# Mutating a nanobody against a universal stress protein

The target is a universal stress protein from the Burkholderia cepacia complex.

Target sequence: MNIGTSPVQAVRAPQRVLIAVDGSEIALDALRTGLTFSRADTEFRAIYVVDPPPMLGDFVLGGALEEALIGEGNHVLQGATAILEGTARHAQSQLIHADRTGADVSHLIVRDALEWNADMIVMGTHGRRGVTGWLVGSVAGRVARITKTPVLLVHASRA

Starting nanobody, numbered sequentially rather than by an antibody scheme: QVQLVESGGGSVQAGGSLRLSCVASGDTSGIILMGWFRQAPGKEREGVAALNVRFGKPYYADSVKGRFTVSLDNAKNTVYLQMNSLKPEDTALYYCAAFARVGFGLSSREIEAYWGQGTQVTVSA

Predicted starting complex, target first:
């Protein structure tokens, strides 16, 4: 075969993969799927977005939920990087904090991918009840619509 | 689905103590925060105390700080509220609440709140 320097594999294999995680099994499946598309020198960046729901703001101890989400995010990111480093991949992580600017979770993921020069975004989808009328959660669907970066979406196993 | 069962309510004279318990059962793996709310007749429900499940950090309303202590037994999925130096204004229906991440999404906005049935605390003057 006359594929010269094998540019298909070198060009198409991602070098910088952003993985959005939330501690779910589907996020772990997405991480593992991203590994199957990577090389040994692929760099990984795991992110967790903290965006507490405003409708629970009637809880007078309102900082408690946000701080709990931060702690969960740090724990999840530690697990994600441990998996990646266990496979000898270069890994970093970042907790992304939704601030008062009003940027939604999807915009924050896409912005982080752009700023880091990710050449692939890997994320799980949010399974709804049943299989009809859903394939992609609102965050994953919006990311896929607004980014120019290739997106790999991983669905939940059938429940 | 998380089920919460409170116990420990009752009647006590001002200055007395009570200890509330709340056992969480069902799919508890997503719980990140547990706590206590209360509602007196004619008043809005208010947060009393909460505890970060993973790290154990407590939070208190100003009205109970120094008098109430929240704690967690992780092995039993049980949160406790030790109420000391009780006042008549502490009289209320006390609810256990748990806040859990649910579903398989990437958004922190997918938090469900689970509530117990409530246990009455009555403090007489």
């Amino acid at each position: 075969m006359n594929i010269g320097t094998s540019p298909v594999q070198a060009v198409r294999a991602p070098q910088r993969v952003l993985i959005a995680v939330d501690g779910s099994e589907i996020a772990l499946d997405a991480l593992r799927t991203g590994l199957t598309f990577s090389r040994a020198d692929t760099e990984f960046r795991a992110i967790y977005v903290v965006d507490p729901p405003p409708m629970l703001g009637d809880f007078v101890l309102g900082g408690a939920l946000e701080e709990a989400l931060i702690g969960e995010g740090n724990h999840v990111l530690q697990g994600a990087t441990a998996i990646l480093e266990g496979t000898a991949r270069h890994a970093q992580s970042q907790l992304i904090h939704a601030d008062r600017t009003g940027a939604d979770v999807s915009h924050l993921i896409v912005r982080d991918a752009l700023e880091w020069n990710a050449d692939m975004i890997v994320m799980g989808t949010h399974g709804r009840r049943g299989v009809t009328g859903w394939l992609v959660g609102s965050v994953a669907g919006r990311v896929a619509r607004i980014t120019k970066t290739p997106v790999l979406l991983v669905h939940a196993s059938r429940a | 689905q998380v089920q919460l069962v409170e116990s420990g309510g009752g009647s006590v004279q001002a200055g007395g103590s009570l200890r509330l318990s709340c056992v969480a059962s069902g799919d508890t793996s997503g719980i990140i925060l547990m706590g206590w709310f209360r509602q007196a007749p004619g008043k809005e429900r208010e947060g009393v105390a909460a505890l970060n499940v993973r790290f154990g950090k407590p939070y208190y309303a100003d009205s109970v700080k120094g008098r109430f202590t929240v704690s967690l037994d992780n092995a039993k999925n049980t949160v406790y509220l030790q109420m000391n130096s009780l006042k008549p204004e502490d009289t209320a229906l006390y609810y256990c609440a748990a806040f859990a991440r649910v579903g398989f999404g990437l958004s922190s906005r997918e938090i469900e709140a689970y509530w117990g049935q409530g246990t009455q605390v009555t403090v007489s003057a």

Every structure and effect on binding here comes from a prediction model, so treat each as a plausible estimate that has not been measured.

## p.Leu106Pro and p.Arg109Trp

Q: What do a proline and a tryptophan do in the binder's CDR3?

A: The modelled interaction is about the same, so the starting sequence remains the working design. Leu106 only grazes target Val105, and proline likewise grazes target Ser138. Arg109 has no steady partner, while tryptophan lies against target Asp51, Pro53 and Pro54, without a net benefit for the pair.

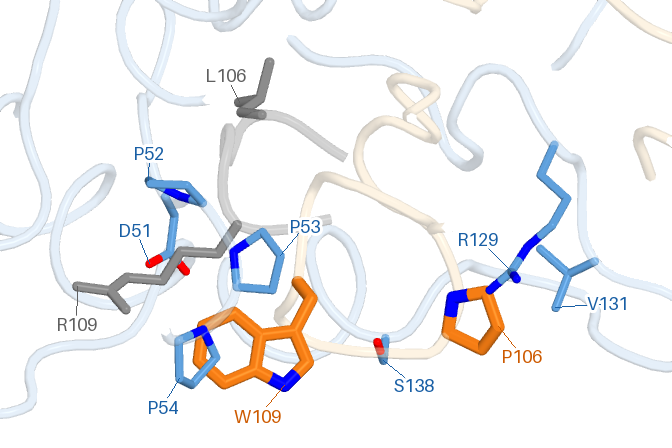
Mutations p.Leu106Pro and p.Arg109Trp near target Asp51, Pro53 and Ser138, with the old binder overlaid on the new pose, old side chains gray, new ones orange and target residues blue. The close-ups each come from a single predicted structure, whose polar contacts are dashed; the text goes by what most predictions agree on, which may be fewer bonds.

## p.Leu33Ile and p.Phe104Tyr

Q: How do two conservative swaps, in CDR1 and CDR3, fare?

A: They weaken the modelled interaction and are dropped. Ile33 meets target Ala64, Leu65 and Ala68 just as leucine does, and binder position 104 makes only glancing contact either way. Other contacts rearrange, and binder Arg54 loses its salt bridge to target Glu72 and hydrogen bond to target His75, which may explain the cost.

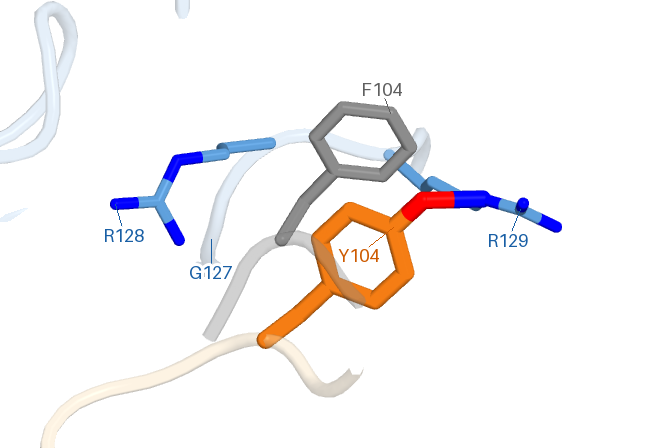
Mutation p.Phe104Tyr near target Gly127 and Arg129, with the old binder overlaid on the new pose.

## p.Ile32Trp and p.Ala50Ile

Q: What follows from larger side chains in CDR1 and CDR2?

A: The modelled interaction gets much weaker, and neither is kept. In the working design, Ile32 nestles among target Leu65, Ala68, Leu69 and Glu72, and Ala50 touches target Phe59. The mutant cannot be placed reliably, so crowding at these sites is only a guess.

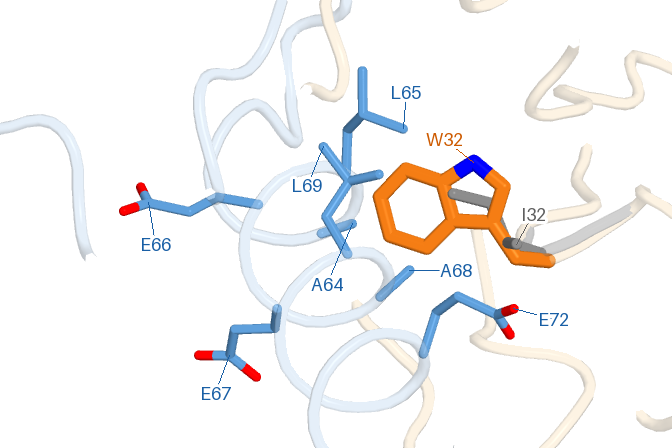
Mutation p.Ile32Trp near target Leu65, Ala68 and Leu69, with the mutant overlaid on the earlier pose.

## p.Leu33Asp and p.Ser108Asn

Q: What if CDR1 takes an aspartate and CDR3 an asparagine?

A: This mutant is discarded, with a far weaker modelled interaction and no dependable pose. Binder Leu33 normally covers target Ala64, Leu65 and Ala68, while Ser108 just brushes target Asp51 and Pro53. A charge against that nonpolar helix face is probably costly, though the mutations are not tested separately.

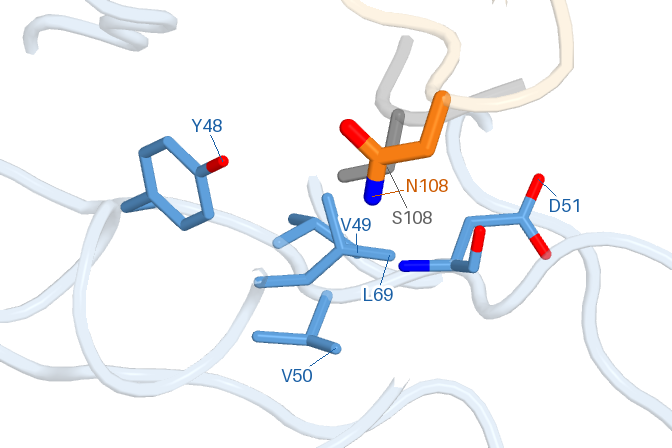
Mutation p.Ser108Asn near target Val49, Asp51 and Leu69.

## p.Tyr59His, p.Gly103Thr and p.Ile111Leu

Q: Does a smaller CDR2 ring matter alongside two CDR3 swaps?

A: The modelled interaction hardly changes, and the working design stands. Like tyrosine, His59 touches target Leu61 and Ala64 and hydrogen-bonds to target Glu67. Thr103 skims the target's loops, and Leu111 retains target Pro53 while trading Leu56 for Leu65. The replacements seem to do similar jobs.

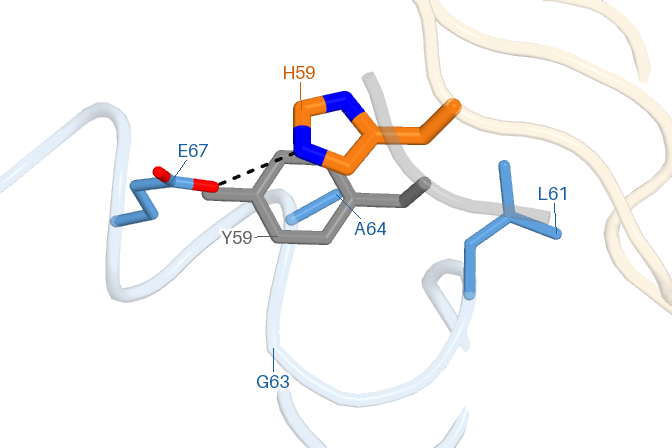
Mutation p.Tyr59His beside target Leu61, Ala64 and Glu67.

## p.Phe99Leu, p.Arg109Thr and p.Glu110Asp

Q: What happens when three CDR3 side chains shrink?

A: A weaker modelled interaction results, so none is retained. Binder position 99 moves from target Leu56 to Leu65, and binder Ile32 loses target Ala68. Binder positions 109 and 110 lack steady contacts before and after, which points tentatively to the missing phenylalanine ring.

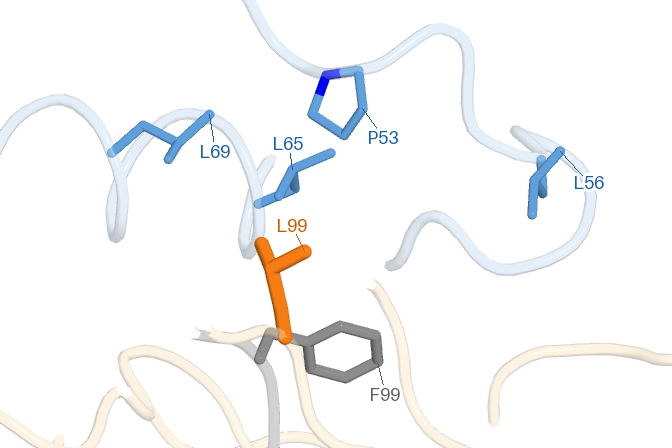
Mutation p.Phe99Leu near target Leu56 and Leu65.

## p.Phe99Leu, p.Arg101Lys and p.Gly105Glu

Q: How does that leucine fare with a lysine and a glutamate in CDR3?

A: Again the modelled interaction gets weaker, and the mutant is set aside. Leu99 touches target Leu56 and Phe59. Lys101 keeps arginine's hydrogen bond to the target Asp22 backbone but loses target Tyr48. Glu105 adds hydrogen bonds to target Ser138, apparently too little to compensate. Binder Ile32 again loses target Ala68.

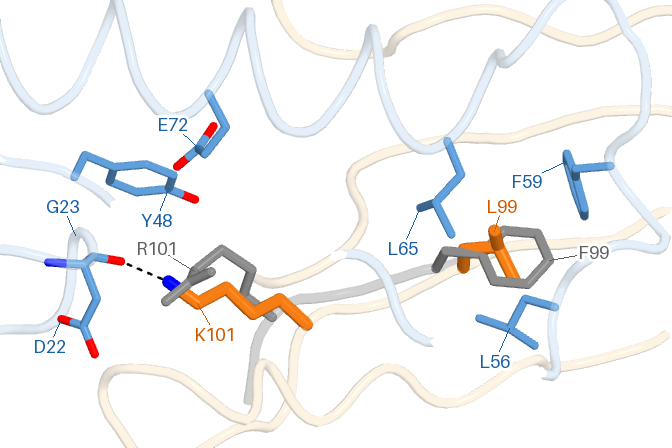
Mutations p.Arg101Lys and p.Phe99Leu near target Asp22, Tyr48 and Leu56.

## p.Gly103Ser and p.Phe104Gln

Q: What do two neighbouring polar residues bring to CDR3?

A: They leave the modelled interaction roughly level and are not adopted. Ser103 makes a backbone hydrogen bond with target Arg128, where glycine has no steady contact. Gln104 grazes target Gly127. Phenylalanine is also loosely engaged in this pose, so there may be little to lose.

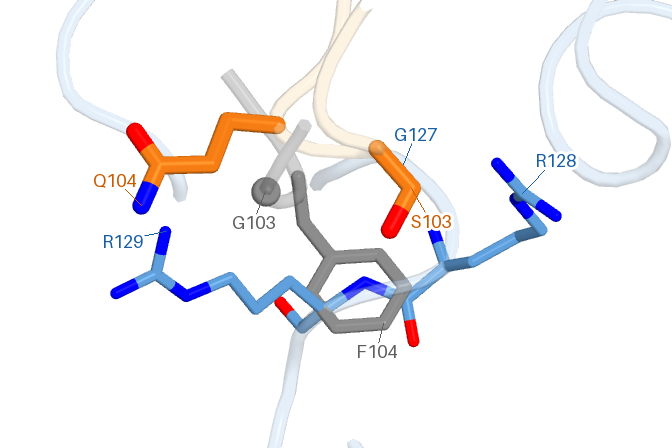
Mutations p.Phe104Gln and p.Gly103Ser near target Gly127 and Arg128, with the old binder overlaid on the new pose.

## p.Asn52Lys and p.Gly103His

Q: What about a lysine in CDR2 with a histidine in CDR3?

A: There is no clear change in the modelled interaction, and neither is kept. Lys52 retains target Ala68 and adds a salt bridge to target Glu67, while His103 reaches target Asp22 and Ser24. The pose shifts and binder Lys57 loses its own bridge to Glu67, so gains and losses may cancel.

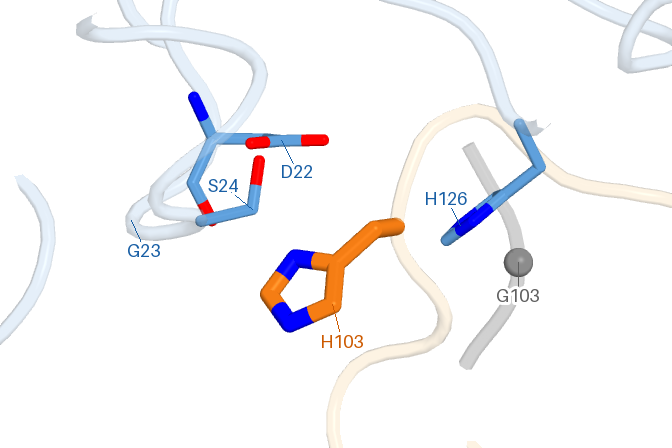
Mutation p.Gly103His near target Asp22 and Ser24, with the old binder overlaid on the new pose.

## p.Leu33Asp, p.Arg54Lys and p.Lys57Ala

Q: What comes of altering charged groups across CDR1 and CDR2?

A: The modelled interaction weakens sharply, and the mutant is dropped. It has no reliable pose to inspect. Aspartate again replaces the nonpolar Leu33, alanine cannot reproduce Lys57's salt bridge to target Glu67, and lysine may not match Arg54's hold on target Glu72 and His75. Any of these could contribute.

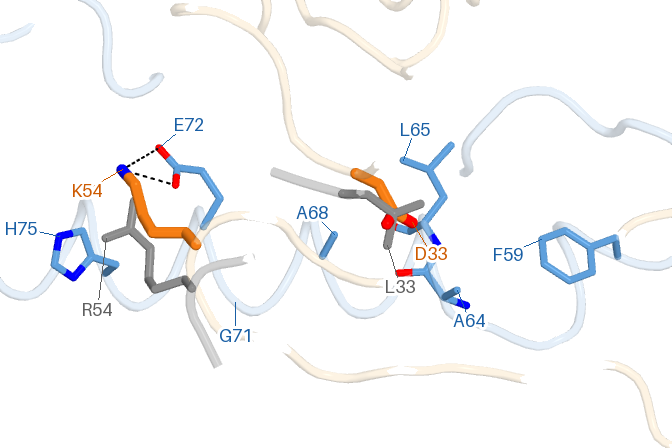
Mutations p.Leu33Asp and p.Arg54Lys near target Leu65, Glu72 and His75.

## p.Leu33Met, p.Arg54Thr and p.Phe99Met

Q: How do two methionines and a threonine, spread over all three CDRs, perform?

A: They give a weaker modelled interaction and go no further. Thr54 loses arginine's bonds to target Glu72 and His75, a likely cost. Met33 keeps target Ala64 and Leu65, but both it and binder Ile32 lose target Ala68. Met99 meets target Leu65 instead of Leu56.

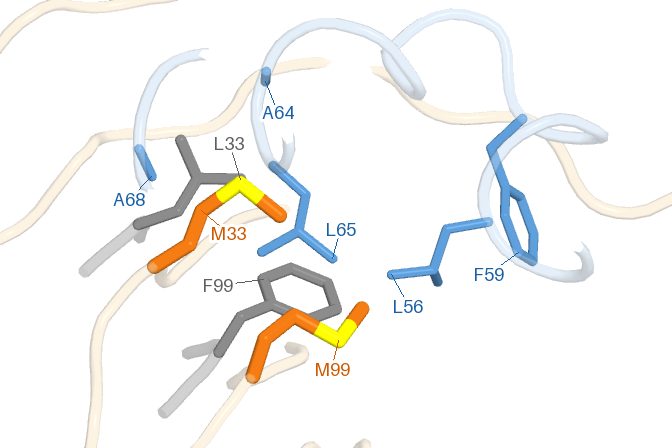
Mutations p.Leu33Met and p.Phe99Met near target Leu56, Ala64 and Leu65.

## p.Ile32Leu, p.Asn52Asp and p.Ser107Ala

Q: What does one modest swap in each CDR do?

A: The modelled interaction holds about steady, and the working design is unchanged. In a shifted pose, Leu32 keeps only target Leu69 among isoleucine's partners. Asp52 still touches target Ala68, and binder position 107 remains marginal. The contacts do not explain why thinner packing is tolerated.

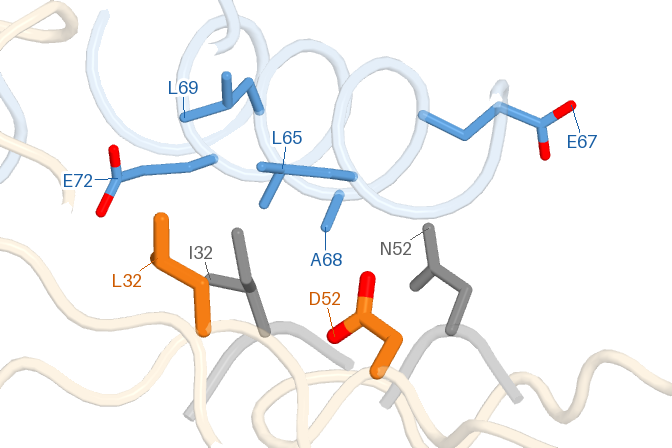
Mutations p.Ile32Leu and p.Asn52Asp near target Ala68 and Leu69.

## p.Arg54Ser, p.Gly103Tyr and p.Phe104Ser

Q: What if CDR2 takes a serine while a CDR3 aromatic ring moves one position?

A: The modelled interaction becomes weaker, so these are left behind. The pose shifts, and Tyr103 and Ser104 only skim the loops around target His126. Ser54, like threonine before it, has no steady partner, suggesting that short side chains cannot reach target Glu72 and His75.

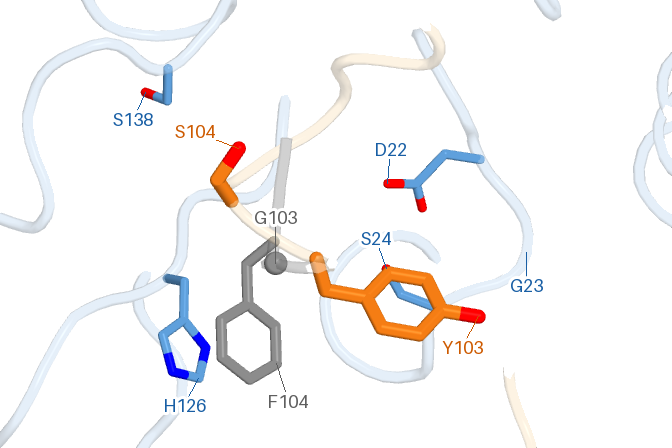
Mutations p.Phe104Ser and p.Gly103Tyr near target Asp22, His126 and Ser138, with the old binder overlaid on the new pose.

## p.Leu106Phe, p.Arg109Lys and p.Ile111Val

Q: Does resizing three CDR3 residues within their chemical classes matter?

A: The modelled interaction is much as before, and none is carried forward. Phe106 finds target Val131, while Lys109 stays unengaged. Val111 retains target Pro53 and exchanges Leu56 for Leu65 and Leu69. Binder Asn52 loses target Ala68, perhaps offsetting the new packing.

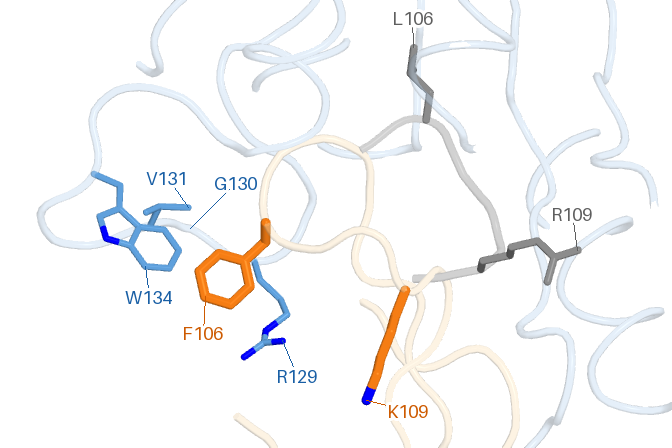
Mutations p.Leu106Phe and p.Arg109Lys near target Val131 and Trp134, with the old binder overlaid on the new pose.

## p.Asn52Arg, p.Arg54Asn and p.Leu106Met

Q: What if CDR2's asparagine and arginine trade places, with a methionine added in CDR3?

A: A much weaker modelled interaction rules this mutant out. No trustworthy pose emerges. Asn52 normally touches target Ala68, and Leu106 is peripheral. Removing Arg54 from target Glu72 and His75 fits the earlier losses, but may not account for so large a drop.

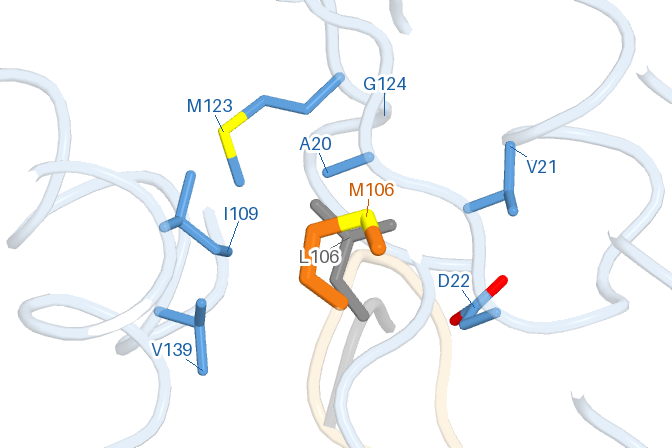
Mutation p.Leu106Met near target Ala20, Met123 and Val139.

## p.Ser108Asp and p.Glu110Gln

Q: What happens when a negative charge moves from binder position 110 to 108?

A: The modelled interaction gets stronger, and this mutant becomes the working design. Glu110 has no steady contact, whereas Gln110 hydrogen-bonds to the backbone of target Val49 and Asp51 and rests on target Leu69. Unlike a carboxylate, its amide can donate hydrogen bonds, which may suit this site.

Asp108, replacing a loosely engaged serine, bonds backbone to backbone with target Gly137. The pose shifts, costing binder Asn52 its packing with target Ala68, Tyr59 its packing with target Leu61, and Arg101 its hydrogen bond to target Tyr48. Neither mutation can be credited alone.

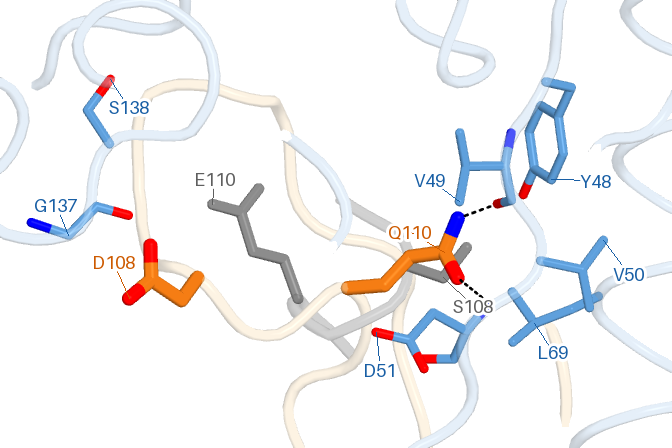
Mutations p.Glu110Gln and p.Ser108Asp near target Val49, Asp51, Leu69 and Gly137.

## p.Asn52Ile, p.Gly103Pro and p.Ile111Val

Q: How do three nonpolar replacements in CDR2 and CDR3 fare?

A: They strengthen the modelled interaction, and all three join the working design. Ile52 turns a light touch on target Glu67 and Ala68 into packing. Pro103 settles against target Ser24 and His126, and may stiffen a loop that glycine leaves flexible. Val111 keeps isoleucine's current partners, target Pro53, Leu65 and Leu69. Packing against target Glu67 also passes from binder Tyr59 to Lys57. Each mutation's share is unknown.

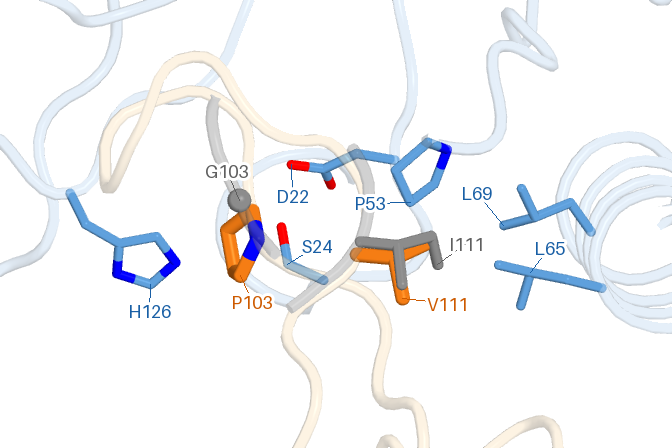
Mutations p.Ile111Val and p.Gly103Pro near target Ser24, Pro53, Leu65 and His126.

## p.Val102Asn, p.Phe104Arg and p.Leu106Phe

Q: What do an asparagine, an arginine and a relocated phenylalanine do in CDR3?

A: The modelled interaction stays about even, so the working design is retained. In that design, Phe104 now occupies a mostly nonpolar pocket of target Ala20, Val21, Asp22, Ile109, Met123 and Val139. In the mutant, Phe106 takes over the pocket, Arg104 replaces Leu106 against target His126, and binder position 102 remains unengaged. One ring apparently stands in for the other.

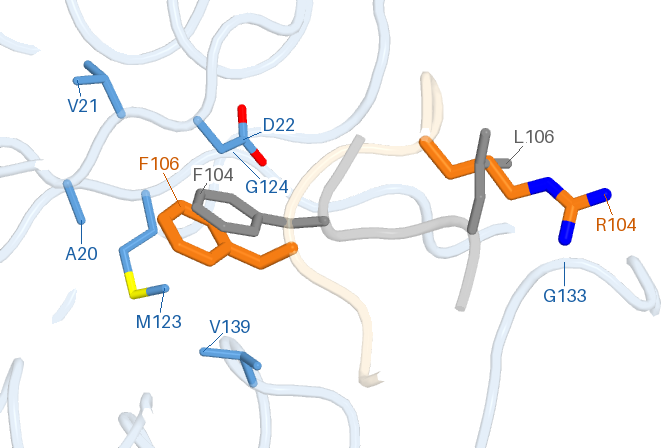
Mutations p.Leu106Phe and p.Phe104Arg near target Ala20, Met123 and Val139, with the old binder overlaid on the new pose.

## The resulting design

The best design carries p.Asn52Ile, p.Gly103Pro, p.Ser108Asp, p.Glu110Gln and p.Ile111Val. Its modelled interaction is far stronger than the starting nanobody's, and its interface is predicted with moderate confidence.

Final sequence: QVQLVESGGGSVQAGGSLRLSCVASGDTSGIILMGWFRQAPGKEREGVAALIVRFGKPYYADSVKGRFTVSLDNAKNTVYLQMNSLKPEDTALYYCAAFARVPFGLSDRQVEAYWGQGTQVTVSA

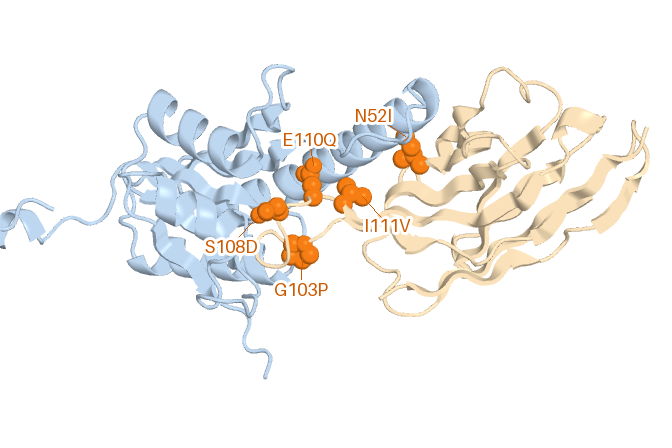
The whole final complex, with the target pale blue, the binder pale orange and side chains that differ from the start as orange spheres.

## What this target wants from a binder

Along the target helix from Leu61 to His75, the predictions favor nonpolar packing flanked by positive charges. Binder Ile32, Leu33 and Ile52 cover the face around target Leu65 and Ala68, while Arg54 pairs with target Glu72 and Lys57 with target Glu67. At binder position 59, either tyrosine or histidine supplies a ring and a hydrogen bond.

In CDR3, they favor Phe99 and an aliphatic residue at 111 against target Leu65, Arg101 reaching target Gly23 and Glu72, and Pro103 against target Ser24 and His126. Binder Asp108 and Gln110 together provide hydrogen bonds to the target's backbone. A phenylalanine, from binder position 104 or 106, fills the pocket by target Met123 and Val139.

The predictions disfavor mutants that replace binder Arg54 or Phe99, put aspartate at 33, or enlarge 32 and 50 together, although each warning rests on combined mutations. Added contacts alone often leave the modelled interaction no stronger, so weigh them against what the rest of the interface gives up.